# Review of a minibinder against an OBG-type G domain

The starting design is a 66-residue minibinder that lays a strand and a helix against its target, an OBG-type G domain-containing protein from the Microgenomates group. Nothing was assayed, so all structures and effects on binding are a model's predictions.

Target sequence: MPHVEKTEILIHCIDAAAENPKKIYETVRNEFKQFNPLLLNKLEIILITKTDLVSEKKLKEIIPILKKIKKEVLTYSLYNQESIAVLKQKIKDSLKAKA

Starting design: GPDSVRVEVRPMRNAEDGEPYDPLEISLIDPDGRIVSRVLVVDLADDPEIDALAAAVADAVLNANQ

The predicted pose of the binder on its target:
Amino acid sequence: MPHVEKTEILIHCIDAAAENPKKIYETVRNEFKQFNPLLLNKLEIILITKTDLVSEKKLKEIIPILKKIKKEVLTYSLYNQESIAVLKQKIKDSLKAKA
Amino acid sequence: GPDSVRVEVRPMRNAEDGEPYDPLEISLIDPDGRIVSRVLVVDLADDPEIDALAAAVADAVLNANQ
């Protein structure tokens, strides 16, 4: 029994400073395809990290690009302690919806 | 892969008691050795309470993004 056949959730962390977040996302998905394509069907949350280190203009550019992938997109920053509580609640909501 | 990134897979551990969960971390690393993306694979097979799972996933995110 491969470990990736169990019920899993993927947290896909992309640094807000990344120059091409869509390419990074697609590169990771292609690696899943080569490594174990069962990962492609898992519930996936995209987490944009270190959002306090980039301008609001940069965030306004990358969030819509990633939201077009039609996955849950969340933001996170170490300097925003409330973002951990929000992350926990969104993870709980996503897990309940998966049932 | 066909480009300049590589994948590294390793288990993560709970720093406090070691083993209540063990998600896999898949890191995408550029040629300079920088991690450009991480994917945390959180195993729900033991099916603990939802609050414990959410806390474990949030802890894995904190550890991966220090």

Residues belong to the binder unless marked as the target's. The binder's third strand pairs with a target strand, with R38, L40 and V42 making backbone hydrogen bonds to target C13, I11 and I9. On one side of this pairing, V7, I26 and L28 meet the target helix around V28 and F32. On the other, the binder's helix, from I50 to N65, covers a largely hydrophobic surface edged by target lysines. Each mutant is compared with the template, the best design so far.

1. D43E/N65Q lengthens two polar residues: loop residue D43, which pairs with target K6 near the like charge of target E8, and helix residue N65, which touches target T49. Affinity is expected to stay about the same, so the template stands. E43 keeps both the attraction and the repulsion, while Q65 has no lasting contact.

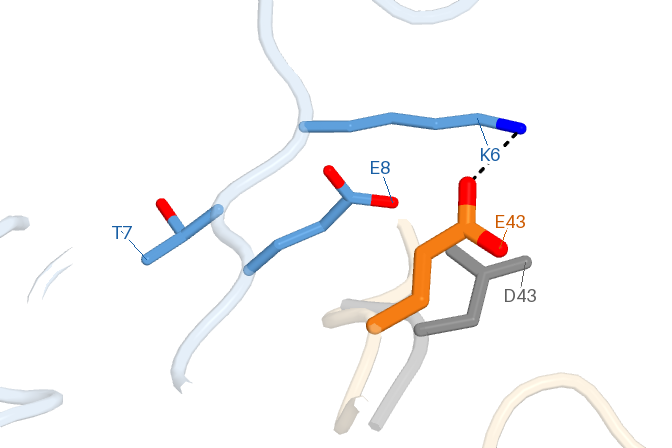
D43E beside target K6, T7 and E8, with the old side chain gray, the new one orange and target residues blue. Here and below, any dashes link polar atoms that lie close in one sampled model; a bond that most other predictions lack is treated as absent in the text.

2. V39N/V61N replaces a strand valine lying against target L10, H12 and F32 and a helix valine against target L47 and L87. The mutant is predicted to destabilize the complex severely and is dropped. Its placement is too uncertain to assign contacts. Burying polar amides among hydrophobic side chains is the likely cost, though the two mutations cannot be separated.

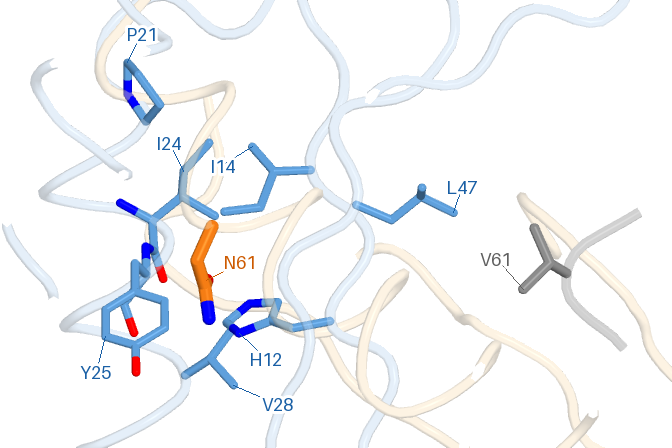
V61N, with the mutant laid onto the template's pose, shown with target residues including H12, I14 and L47.

3. L28E/I50V alters L28, on the second strand against target T27 and V28, and I50, on the helix against target K92 and L95. Predicted stability hardly moves, and neither mutation is kept. E28 retains its neighbors and adds target I24, perhaps through the nonpolar stem of its side chain, while the shorter V50 reaches only target K92.

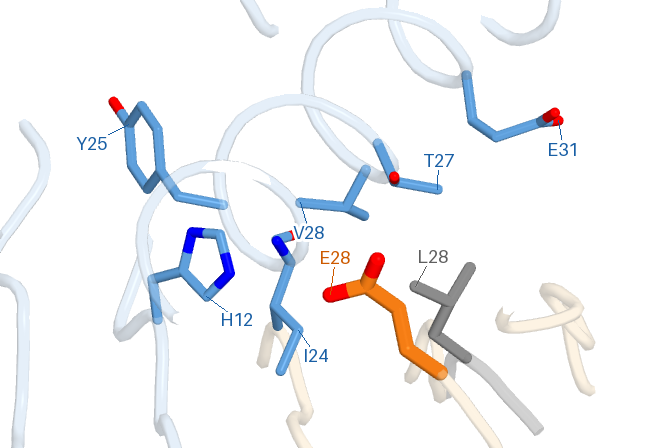
L28E among target I24, T27, V28 and E31.

4. In L40I/L62E, the strand leucine rests on target I11 and the helix leucine on target Y76 and I84. No real change in affinity is expected, and the template stays. I40 keeps the backbone bond but loses the side-chain contact, and E62 turns to target L78. Position 62 may be exposed enough to accommodate a charge.

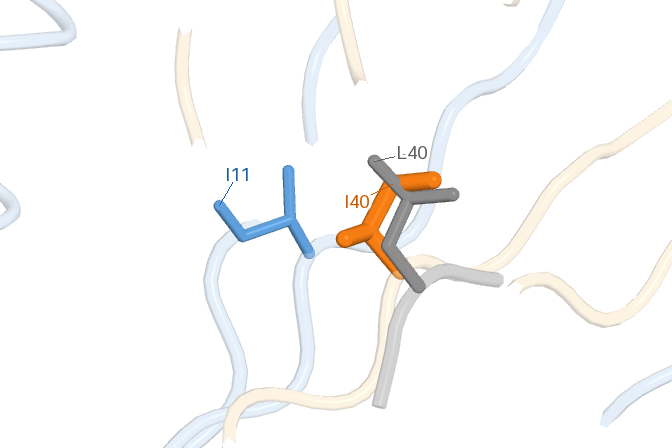
L40I next to target I11.

5. L28I/R38K changes the leucine beside target T27 and V28 and the strand arginine whose backbone bonds to target C13. The complex is predicted to be about as stable as before, so the mutant is set aside. I28 touches only target V28. K38 preserves the bond, as suits an interaction made by the main chain.

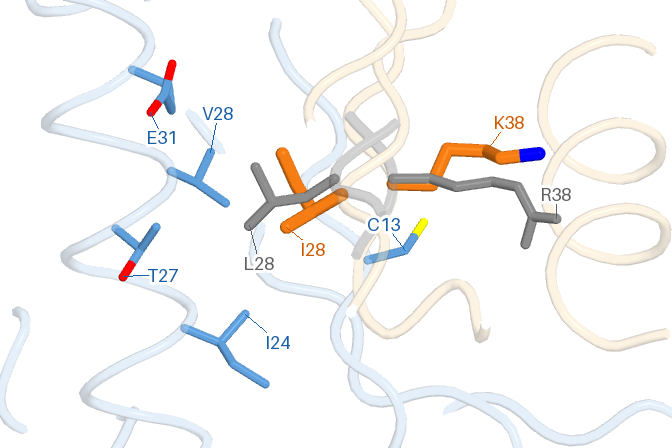
L28I/R38K with target C13, I24, T27, V28 and E31.

6. V5Y/L40I enlarges a loop valine that grazes target T27 and again alters the leucine on target I11. Expected affinity is level with the template, which remains. Y5 now rests on target T27, and I40 holds both its backbone and side-chain contacts with target I11. The added loop contact may be too peripheral to matter.

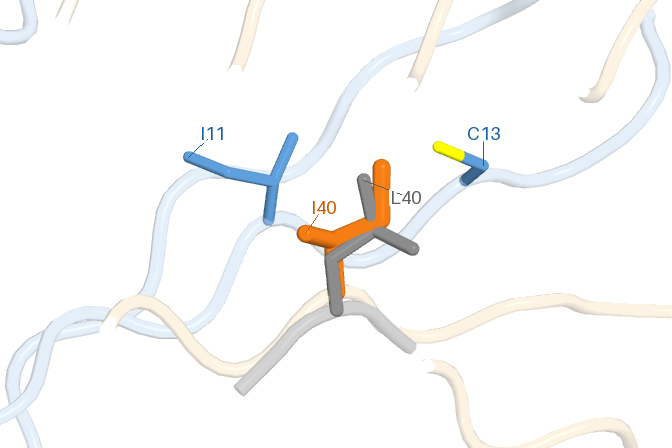
L40I beside target I11 and C13.

7. D3P/L28I combines a loop position that has no lasting target contact with the leucine on target T27 and V28. The pair is predicted neither to stabilize nor to destabilize the complex and is not retained. P3 stays off the interface and I28 again touches only target V28, suggesting that the contact with target T27 is dispensable.

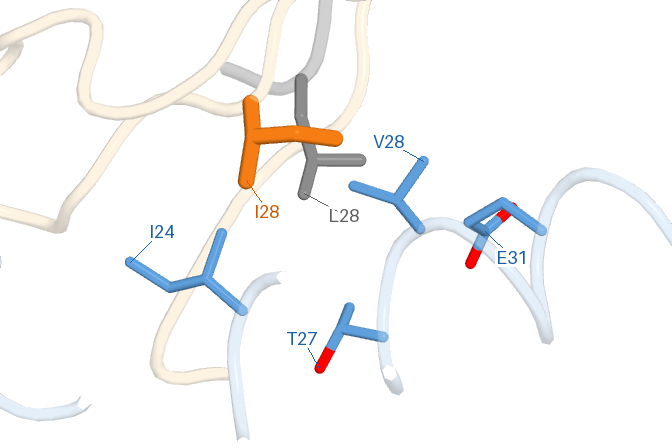
L28I facing target I24, T27, V28 and E31.

8. R38Y/Q66Y replaces the arginine paired with target C13 and the terminal glutamine, which brushes target L78. Affinity is expected to hold steady, leaving the template in place. Y38 keeps the backbone bond and adds side-chain contact with target C13, while Y66 only skims target K50. Neither ring seems to bury enough surface to help.

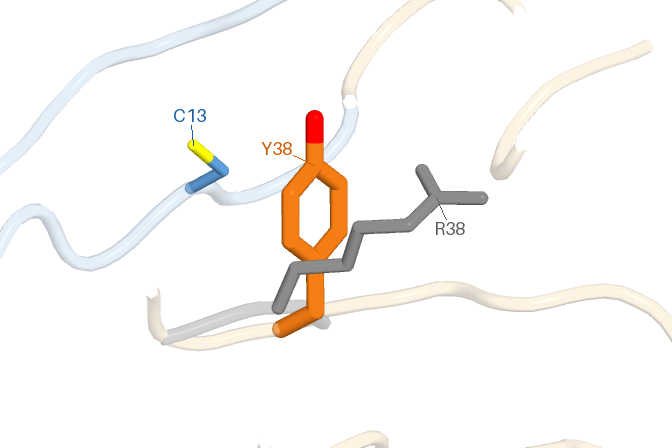
R38Y next to target C13.

9. I50S puts a small polar residue where the helix meets target K92 and L95. The predicted effect on stability is negligible, and the template is unchanged. S50 makes no persistent contact, which implies that the isoleucine contributes little here.

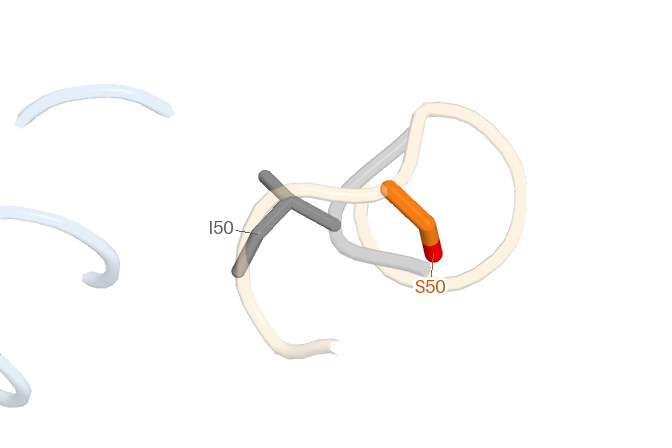
I50S, with the old binder laid onto the new pose and no target residue close enough to draw.

10. L40Y/A55D changes the strand leucine on target I11 and a helix alanine that just reaches target K88. This mutant is expected to enhance affinity and becomes the template. Y40 keeps the backbone bond and extends to target C13, while D55 forms a salt bridge with target K92. The larger ring may cover the target strand better, and an acid suits the lysine-rich target helix, but either could account for the gain.

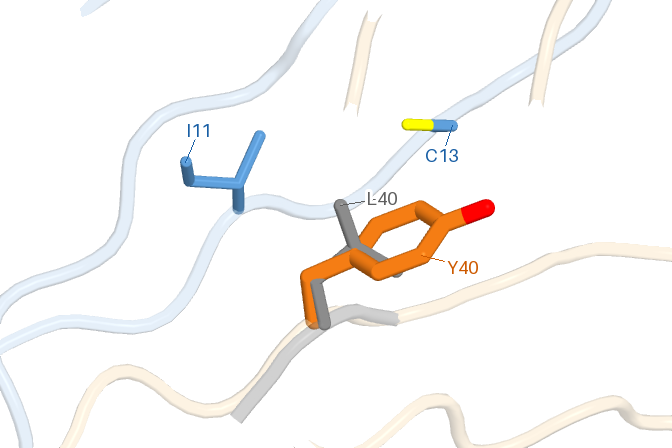
L40Y beside target I11 and C13.

11. D43P/I50S acts on a template in which loop residue D43 hydrogen-bonds to target H3 and I50 lies against target L95 and K96. The mutations are predicted to stabilize the complex, and both are carried forward. P43 only grazes target T7, E8 and L95, as S50 does target K96, so contacts do not explain the result. Proline may stiffen the loop and remove an acid near target E8. I50S alone was neutral, but on an earlier template, so the credit remains uncertain.

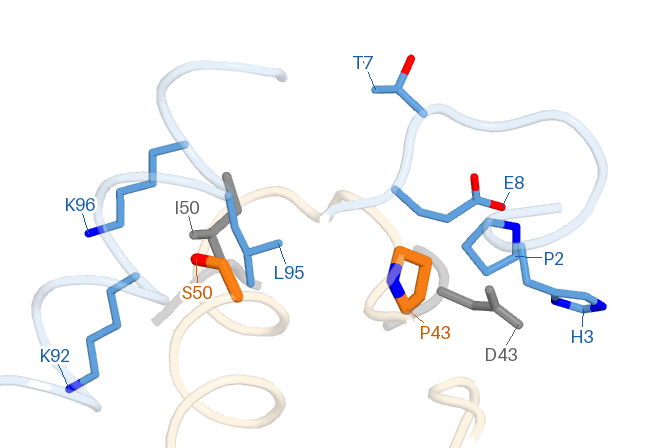
D43P/I50S with target residues including H3, T7, E8, L95 and K96.

12. L28V/V41Q alters two strand residues, L28 against target V28 and E31, and V41 against target L10 and L39. The mutant is expected to reduce affinity and is discarded. The binder's V28 scarcely reaches target I24 and V28. Q41 hydrogen-bonds to target T7 and still touches target L10, but leaves target L39. Lost hydrophobic contact at either site probably outweighs the new bond.

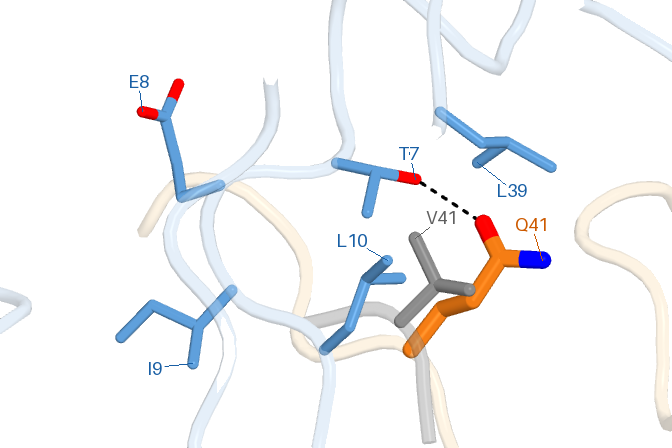
V41Q among target T7, E8, I9, L10 and L39.

13. R38F/V61A replaces the arginine paired with target C13 and the helix valine now seated against target C13, L47 and Y76. A large destabilization of the complex is predicted, and the template stays. F38 keeps the backbone bond, whereas A61 almost loses touch with the valine's neighbors. Since position 38 accepted lysine and tyrosine, a cavity at 61 is the likelier cause, although no mutant isolates it.

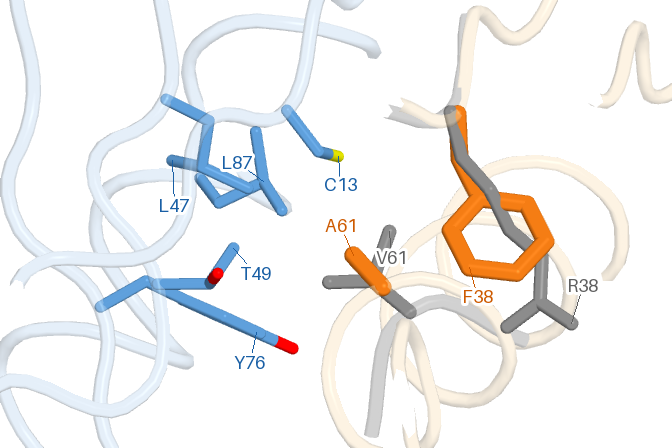
R38F/V61A with target C13, L47, T49, Y76 and L87.

14. M12I/L44P changes two loop residues, M12 with no lasting target contact and L44 now touching target K98. Together they are expected to enhance affinity, and both enter the template. I12 remains off the interface, P44 settles against target T7 and E8, and Y40 gains side-chain contact with target I11. A second proline might shape the loop, but this pair alone cannot show which mutation matters.

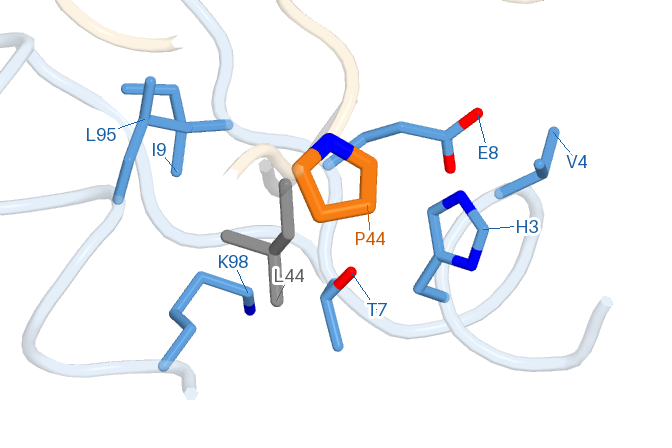
L44P with target residues including T7, E8, L95 and K98.

15. P44L restores leucine in place of the proline lying against target T7 and E8. Predicted stability is essentially unchanged, so the template keeps P44. L44 makes a backbone hydrogen bond to target T7 and touches target T7 and L95. Both residues appear to serve, which suggests that M12I contributed to the preceding gain in a way its contacts do not explain.

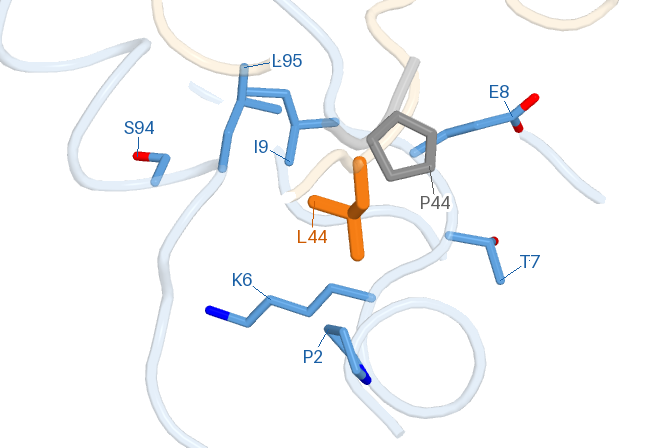
P44L near target K6, T7, E8 and L95.

16. V39L/L62V enlarges the strand valine against target L10, H12 and F32 and shrinks the helix leucine on target Y76 and L78. The exchange is expected to leave affinity much as it is and is not adopted. L39 keeps its neighbors and adds target V28, while V62 touches target Y76 and I84. The site around 39 apparently has room for a slightly larger hydrophobic residue.

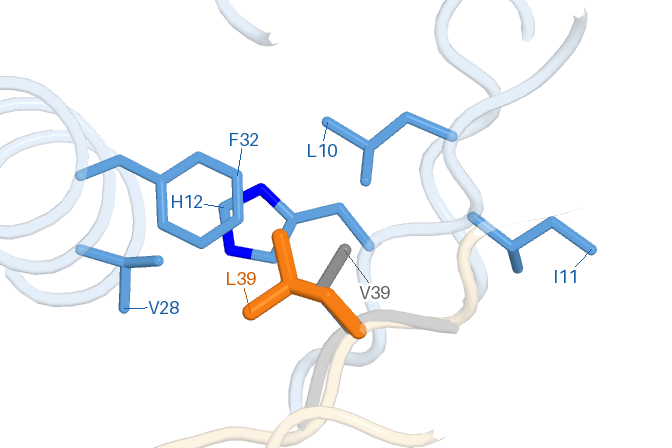
V39L among target L10, H12, V28 and F32.

17. S4G removes a side chain from the N-terminal loop, where the serine has no persistent target contact. The mutation is predicted to stabilize the complex and joins the template. G4 is also clear of the target. Elsewhere, V41 regains target L39, D55 pairs with target K92, and D51 shifts its salt bridge to target K96. Glycine's backbone freedom may let the binder settle differently, but no local contact explains the gain.

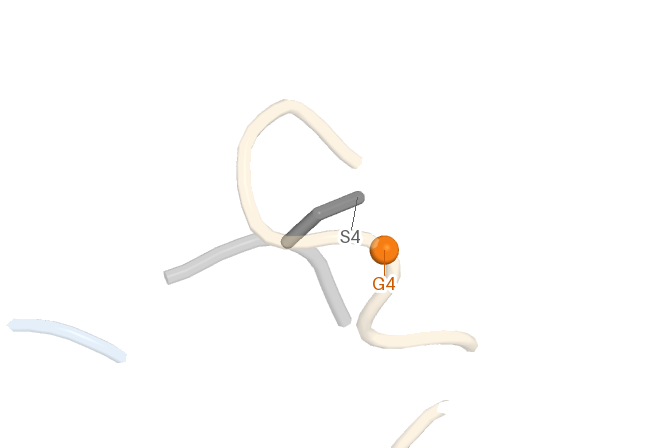
S4G, with no target residue near enough to draw.

18. D51E/L62A changes two helix residues: D51, which touches target K92 and pairs with target K96, and L62, which rests on target L78. Little difference in affinity is expected, and the template is retained. E51 pairs with target K92 as D55 loses that bridge, and D47 takes up target K96, so the acids seem merely to trade partners. A62 only brushes target Y76 and L78, again suggesting a permissive position.

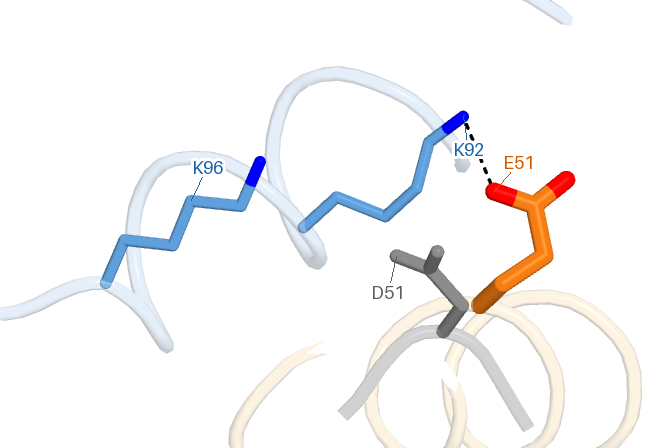
D51E with target K92 and K96.

The best design overall is mutant 17, which carries S4G/M12I/L40Y/D43P/L44P/I50S/A55D. These mutations together are expected to enhance affinity greatly over the start, and the interface is modelled with confidence.

Final design: GPDGVRVEVRPIRNAEDGEPYDPLEISLIDPDGRIVSRVYVVPPADDPESDALADAVADAVLNANQ

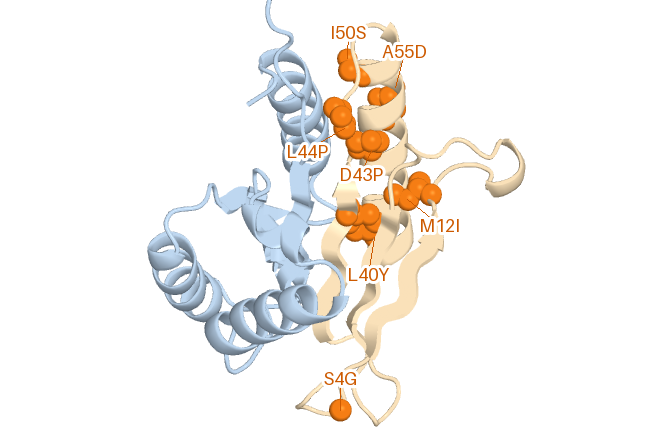
The final complex, with the target pale blue, the binder pale orange and side chains that differ from the start as orange spheres.

The predictions favor a binder whose strand pairs with target C13, I11 and I9 through the backbone of positions 38, 40 and 42, with hydrophobic residues on both sides. Position 39 suits valine or leucine against target L10, H12 and F32, and position 61 suits valine near target Y76 and L87. L28 and V41 extend this surface. Tyrosine at 40, over target I11 and C13, is favored together with aspartate at 55, and the acids at 51 and 55 complement target K96 and K92.

The favored loops carry G4, I12 and P43, whose benefits, where present, seem indirect, with either proline or leucine at 44. The side chains at 38, 50 and 62 appear tolerant. The changes to avoid, each seen only as a pair, are polar residues at 39 and 61, alanine at 61 with phenylalanine at 38, and a shorter residue at 28 with a polar one at 41.